User: The target is a DUF732 domain-containing protein from Mycolicibacter.

Target sequence: MAAATPAGAPIGVPVASADSQDDYYLQQLKKYGIPTNDTKAKKEAIEAGKATCSLKAQGMRDYDVWQALQSKYPKVDQKTIATTSAVATLVYCPQYLHL

Starting minibinder: NLSDKDRREFEKFIKFIEKIVKKILKKPDKERRKIIDMILEFVVMFKGSGTFDPEEYREFMRKFRKFKDELKEFMKNQ

Co-folded model of the target and the binder:
Amino acid sequence: MAAATPAGAPIGVPVASADSQDDYYLQQLKKYGIPTNDTKAKKEAIEAGKATCSLKAQGMRDYDVWQALQSKYPKVDQKTIATTSAVATLVYCPQYLHL
Amino acid sequence: NLSDKDRREFEKFIKFIEKIVKKILKKPDKERRKIIDMILEFVVMFKGSGTFDPEEYREFMRKFRKFKDELKEFMKNQ
């Protein structure tokens, strides 16, 4: 409850689903070897995950999504890019899952 | 080792997964996350694989069939 709007939104705001979705996403990333231990790392990971969905909404397939993410995060290992993209797709935009 | 039967079985299951994912899209709760957990473990294994040598293929098909059985059993309780 407090995580969604700490500034006095007492009426069980369902926006917690957006915040709890981010928490679940970060938990899954950690499970698959991609920890996010500080606020900056969490923010970056969430941005990368939502970028994955934005690129897929434009019609990009996995290979093109990975290339675009790699370009933005050139020091990040390709396996991490692919894993992040897979986790983000299932958590945020499962309708774009294509195997 | 790459039989047409195995490929068709895999493709049918992929379509089944995609349908399940679309059906649970609107309900991000505990039960749906358990389904996502199961599917994600499978997807990460598949996307993380660099090559399909015969031993990796057999291991993949064994895990795939185990996952298929578990998902079918879960869906029975729906």

Model: All structures and mutation effects here are inferred from computer predictions, not measured.

User: The first trial changes the binder's S to N at position 49. Would binding suffer?

Model: No, it is predicted to hold steady. Neither side chain makes a lasting target contact from this loop. The starting design remains the parent, the best so far, on which each trial builds.

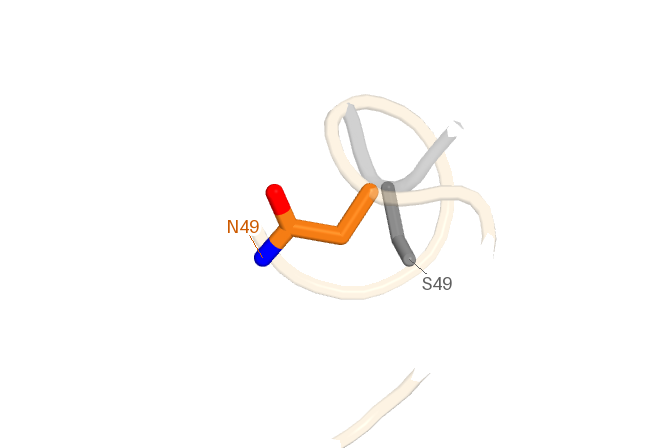
S to N at position 49, with no target residue near enough to draw; close-ups show old side chains gray, new ones orange and target residues blue. Each close-up shows one of several predicted models, with close polar atoms joined by dashes; a bond that most other predictions lack is treated as absent in the text.

User: Does I to A at position 14 sacrifice binding strength?

Model: No, predicted strength is preserved. Alanine in this first-helix position still touches target L99, and binder I17 and K47 join it there, perhaps making up for the lost bulk. The parent stays.

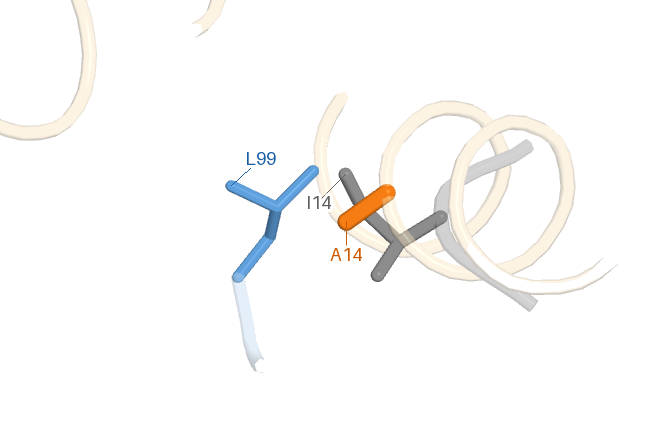
I to A at position 14, beside target L99.

User: Is L to I at position 25 beneficial, detrimental or neutral?

Model: Neutral in the prediction, so it is not kept. Leucine, on the first helix, rests against target P94 and Q95. Isoleucine keeps only Q95, suggesting that this contact with P94 is dispensable.

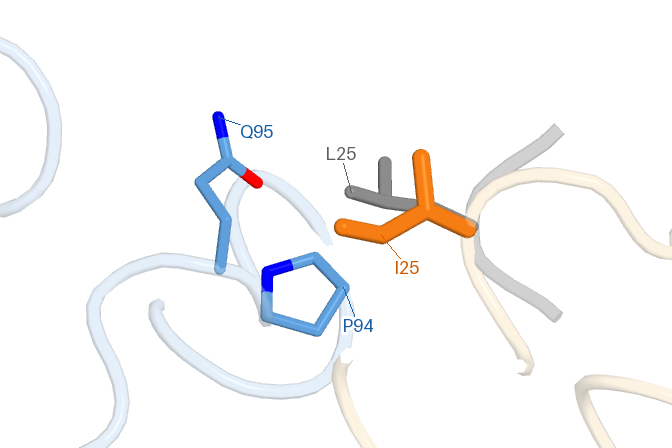
L to I at position 25, with target P94 and Q95.

User: What happens with R to F at position 33 plus T to E at position 51?

Model: Predicted binding stays level, and neither is kept. On the second helix, phenylalanine gives up arginine's hydrogen bonds to target S20 but still lies against target Y24. Binder D29 gains a bond to S20, which may compensate. Loop position 51 has no steady contact either way.

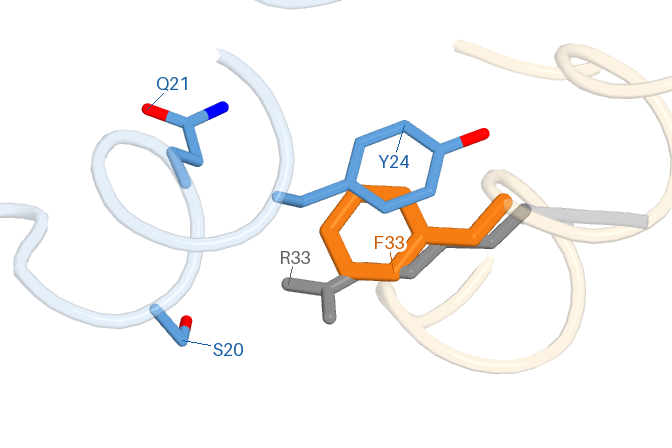
R to F at position 33, with target S20, Q21 and Y24.

User: Is binding preserved with E to M at position 18 and L to I at position 40?

Model: Yes, essentially preserved in the model. Methionine on the first helix settles against target L97 and L99, which glutamate only grazes. Isoleucine on the second keeps leucine's contacts with target Q28, Y32, V87 and L90, as suits a similar hydrophobic side chain. The parent is unchanged.

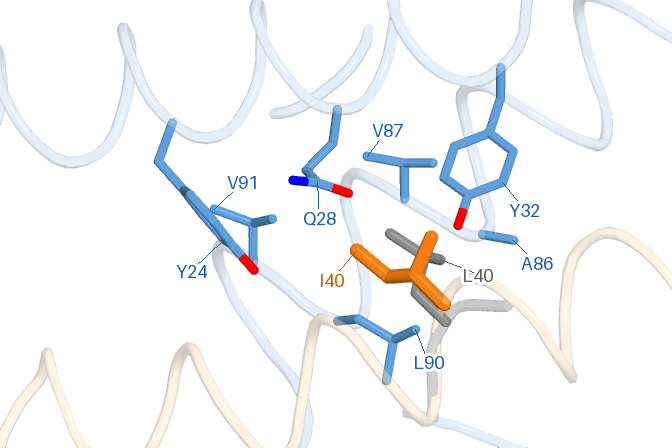
L to I at position 40, among target residues including Q28, Y32, V87 and L90.

User: With E to D at position 41 and G to T at position 48, would binding suffer?

Model: No, it is predicted to improve, and this becomes the parent. Both sit on the second helix. The shorter aspartate keeps the backbone hydrogen bond to target Y32 and adds one from its side chain. Threonine reaches target K79 and A82, where glycine has no side chain to offer. Either or both could explain the gain.

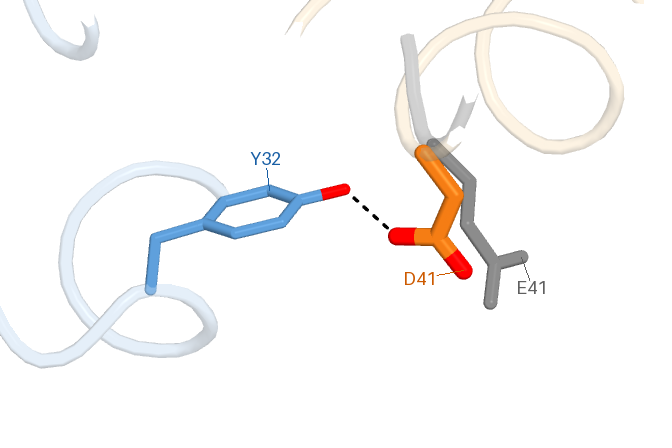
E to D at position 41, beside target Y32.

User: Does I to K at position 36 sacrifice strength?

Model: Yes, predicted strength falls sharply, so the parent stays. Isoleucine on the second helix nestles against target Y24 and L90, while lysine hardly reaches Y24 and loses L90. Binder I24 also loses target P94. A charge seems poorly suited to this hydrophobic patch.

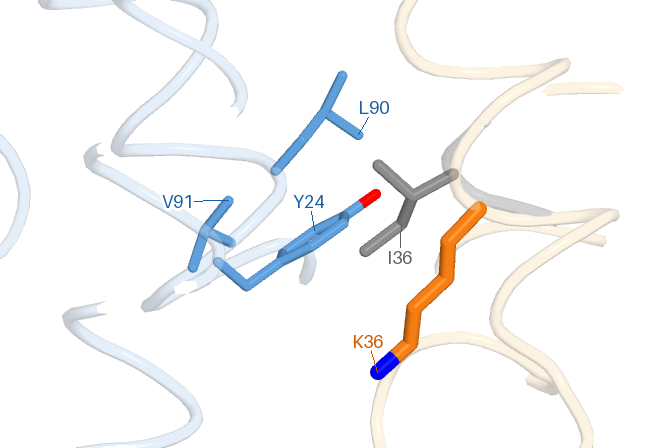
I to K at position 36, with target Y24, L90 and V91.

User: Which label fits R to W at position 33 with K to R at position 47: beneficial, detrimental or neutral?

Model: Detrimental in the prediction, and both are dropped. Tryptophan trades the hydrogen bonds to target S20 for packing against S20 and Q21, and keeps Y24. Arginine on the second helix retains lysine's salt bridge to target D62, but binder T48 loses target A82. Added bulk may disturb the fit, though neither mutation can be singled out.

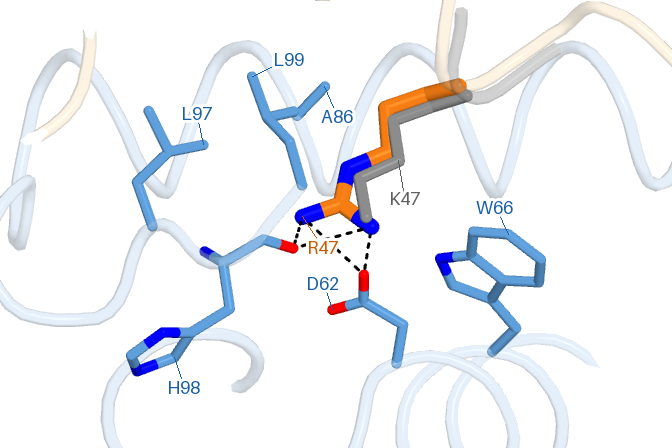
K to R at position 47, with target residues including D62, A86, H98 and L99.

User: What happens with R to K at position 33 and I to A at position 39?

Model: Predicted binding deteriorates, so neither is kept. Lysine touches target Y24 but makes none of arginine's hydrogen bonds. Alanine, on the second helix, scarcely reaches target L90, which isoleucine packs against. The binder shifts, and its I14 and I17 leave target L99. Either mutation could be responsible.

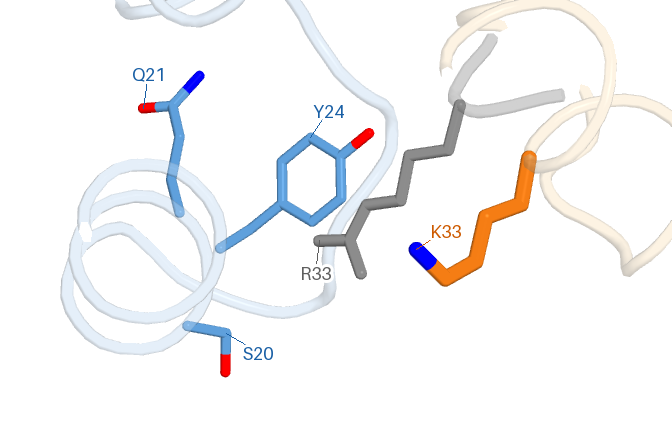
R to K at position 33, with target S20, Q21 and Y24.

User: Is binding preserved with L to R at position 40?

Model: Yes, the model leaves it about the same, and the parent stands. Arginine loses target V87 but packs against target Q28, K31, Y32 and L90 and hydrogen-bonds to Q28 and Y32. Its long stem probably stands in for leucine while its charged tip finds polar partners.

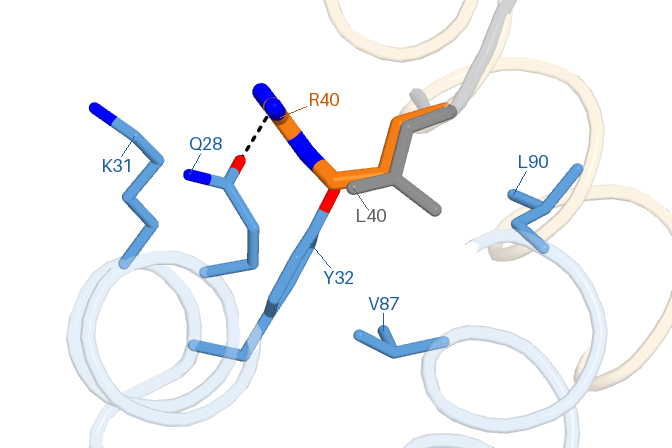
L to R at position 40, with target Q28, K31, Y32, V87 and L90.

User: Take L to S at position 25, R to I at position 33, D to M at position 41 and V to L at position 44. Would binding suffer?

Model: Yes, heavily in the prediction, and all are discarded. The binder shifts. Serine leaves target P94 and Q95 for the backbone of target G12, isoleucine loses target S20 and Y24, and methionine forfeits the hydrogen bonds to target Y32. Leucine on the second helix adds target A86 to valine's Y32 and T83. With so many contacts lost, no single cause is clear.

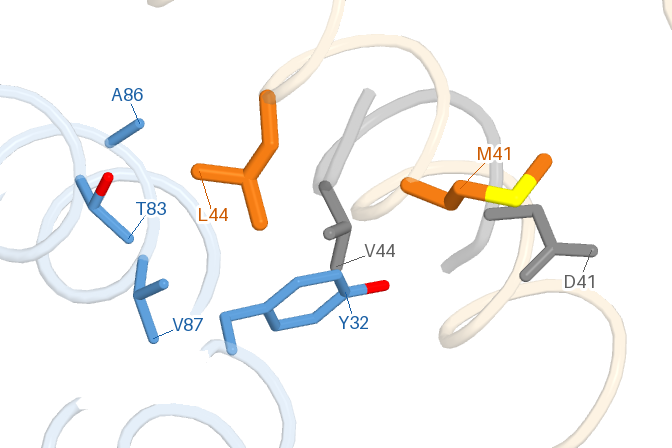
V to L at position 44 and D to M at position 41, with the old binder laid onto the new pose near target Y32, T83, A86 and V87.

User: Does L to A at position 25 sacrifice strength?

Model: No, predicted strength is preserved, though alanine loses target Q95 and only brushes P94. Like the isoleucine result, this suggests that these contacts contribute little. The parent is retained.

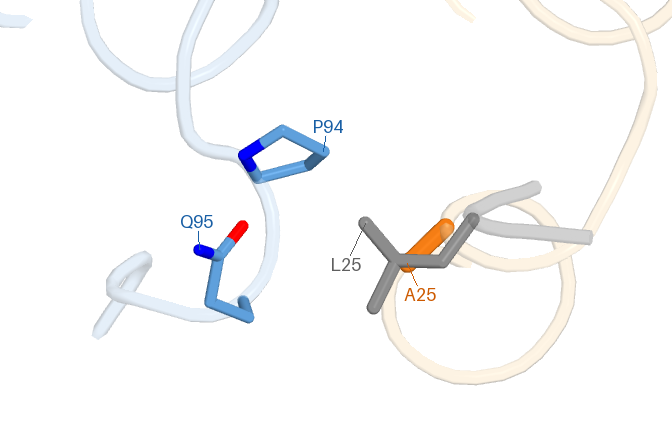
L to A at position 25, with target P94 and Q95.

User: Is R to L at position 33 beneficial, detrimental or neutral?

Model: Strongly detrimental in the model, so it is dropped. Leucine loses target S20 and Y24 and touches target V13 and P14 instead, while binder I24 loses target P94. Hydrophobicity alone apparently cannot hold this position against Y24.

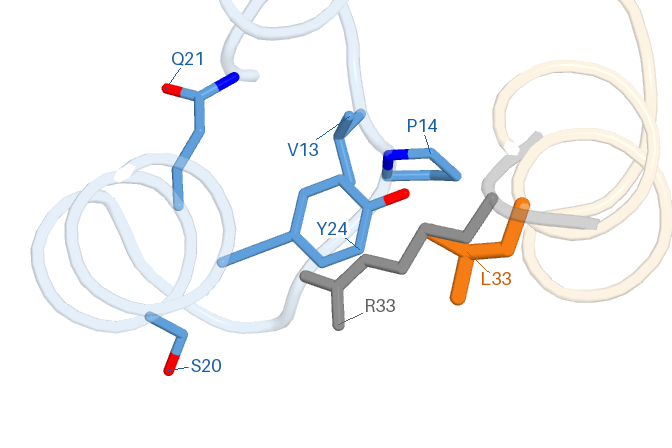
R to L at position 33, with target V13, P14, S20, Q21 and Y24.

User: What happens with R to F at position 33 on its own?

Model: Predicted binding improves, giving a new parent. Phenylalanine gives up the hydrogen bonds to target S20 but packs against S20, Q21 and Y24, keeping the backbone bond to Y24. Binder D29 bonds to S20, and binder D37 adds a backbone bond to Y24. A flat ring may cover this surface better than leucine can. The earlier neutral trial has a different parent and a second mutation, either of which could mask the benefit.

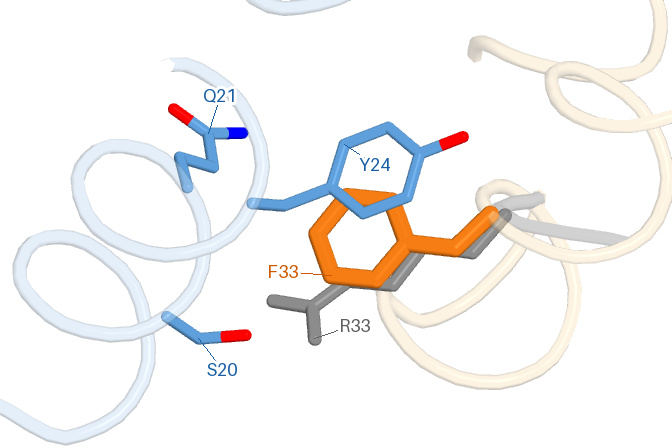
R to F at position 33, with target S20, Q21 and Y24.

User: Is binding preserved with K to R at position 12, E to S at position 18, F to V at position 46 and Q to N at position 78?

Model: No, predicted binding is reduced, and the parent stays. Position 12 on the first helix and position 78 at the tail have no steady target contact. Position 18 skims target L99 before and after, and valine on the second helix touches L99 as phenylalanine does. The contacts do not explain the decline.

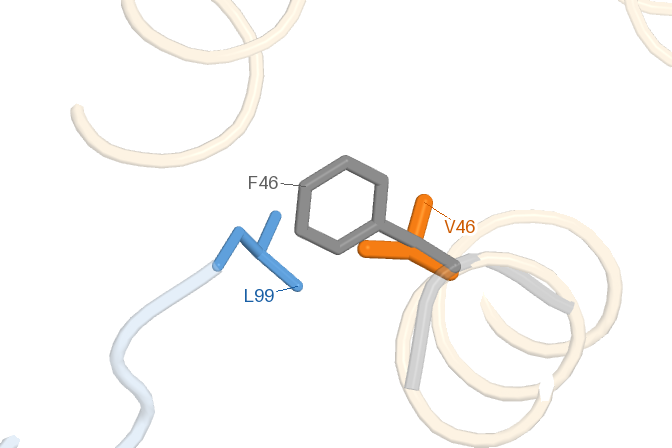
F to V at position 46, beside target L99.

User: Take F to Y at position 16, D to L at position 29, F to P at position 52 and R to E at position 58. Would binding suffer?

Model: No, it is predicted to improve, and all four enter the parent. Leucine, early in the second helix, swaps aspartate's hydrogen bond to target S20 for packing against target Q21. Positions 16 (first helix), 52 (loop) and 58 (third helix) make no lasting target contact. Binder E18 also gains a hydrogen bond to the backbone of target L99. The new packing may help, but so may indirect effects on the binder's shape.

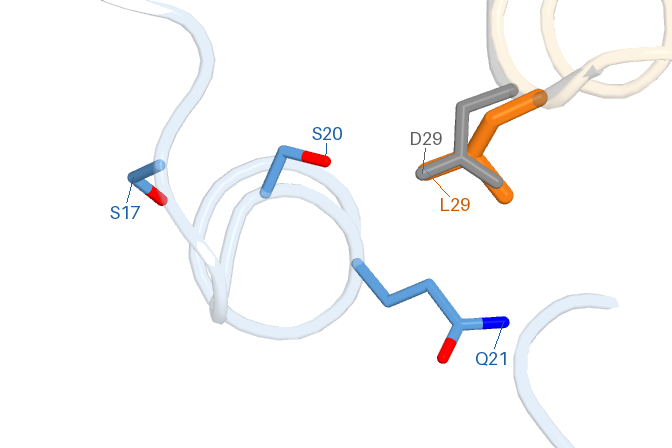
D to L at position 29, with target S17, S20 and Q21.

User: Does F to V at position 46 alone sacrifice strength?

Model: No, predicted strength is preserved, and the parent is unchanged. Valine still touches target L99, and binder V43 joins it, so the ring seems unnecessary. This hints that the earlier decline involves the accompanying mutations, although the parent differs.

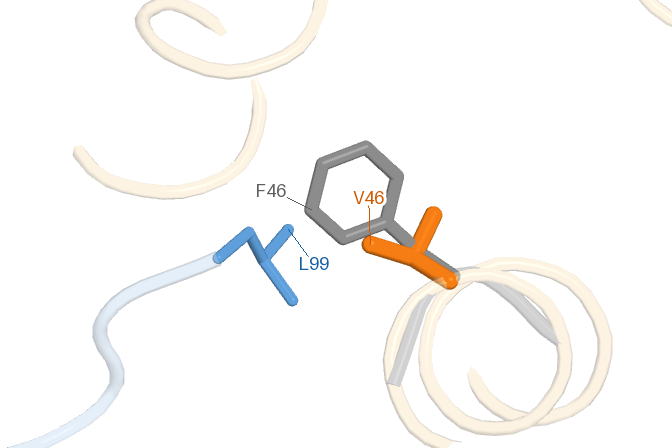
F to V at position 46, beside target L99.

User: Is R to K at position 7 with I to K at position 36 beneficial, detrimental or neutral?

Model: Severely detrimental in the prediction, and neither is kept. Position 7, on the first helix, has no steady target contact. Lysine at 36 touches target Y24 but again loses L90, while binder V21 and I24 lose target P94. Its similar effect when tried alone makes it the likely cause.

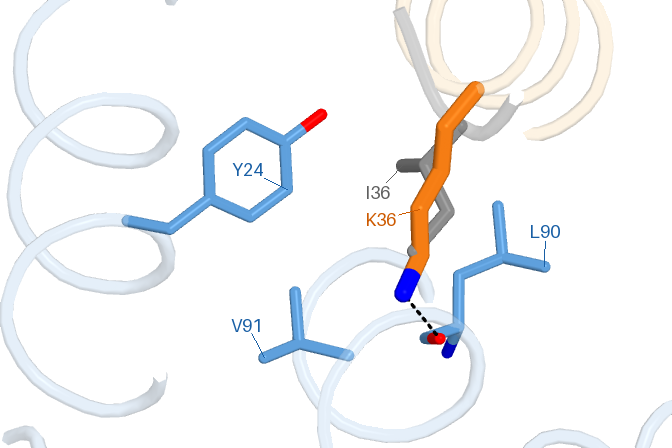
I to K at position 36, with target Y24, L90 and V91.

User: Which design is best overall, and what does this target want?

Model: The best carries Y16, L29, F33, D41, T48, P52 and E58. Its modelled interface is confident, and it is predicted to bind far better than the start.

Final sequence: NLSDKDRREFEKFIKYIEKIVKKILKKPLKERFKIIDMILDFVVMFKTSGTPDPEEYEEFMRKFRKFKDELKEFMKNQ

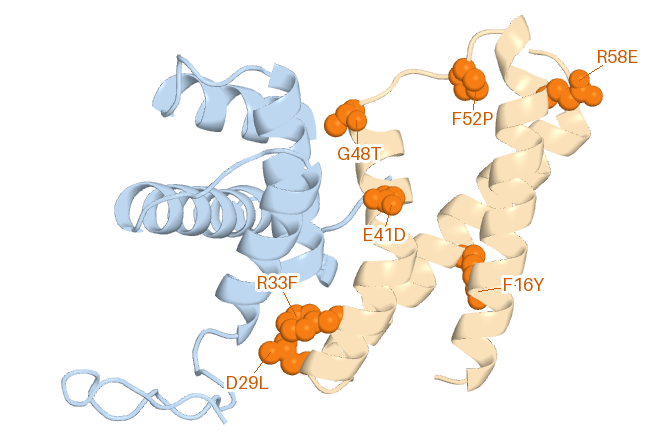
The final complex, with the target pale blue, the binder pale orange and side chains that differ from the start as orange spheres.

The predictions favor a hydrophobic second-helix face against target Y24 and L90, with isoleucine at binder position 36, supported by I39 and V43. At 33 they favor phenylalanine against Y24, with arginine workable. Binder D37 and D41 supply hydrogen bonds to target Y24 and Y32, and K47 pairs with target D62. D41 with T48 is favored as a pair, and L29 only as part of its group.

The first helix covers target P94, L97 and L99 with mostly hydrophobic side chains. Binder positions 14, 25 and 46 tolerate smaller ones, and 40 accepts arginine. The clearest things to avoid are lysine at 36 and leucine at 33, each of which costs its local packing and greatly weakens predicted binding.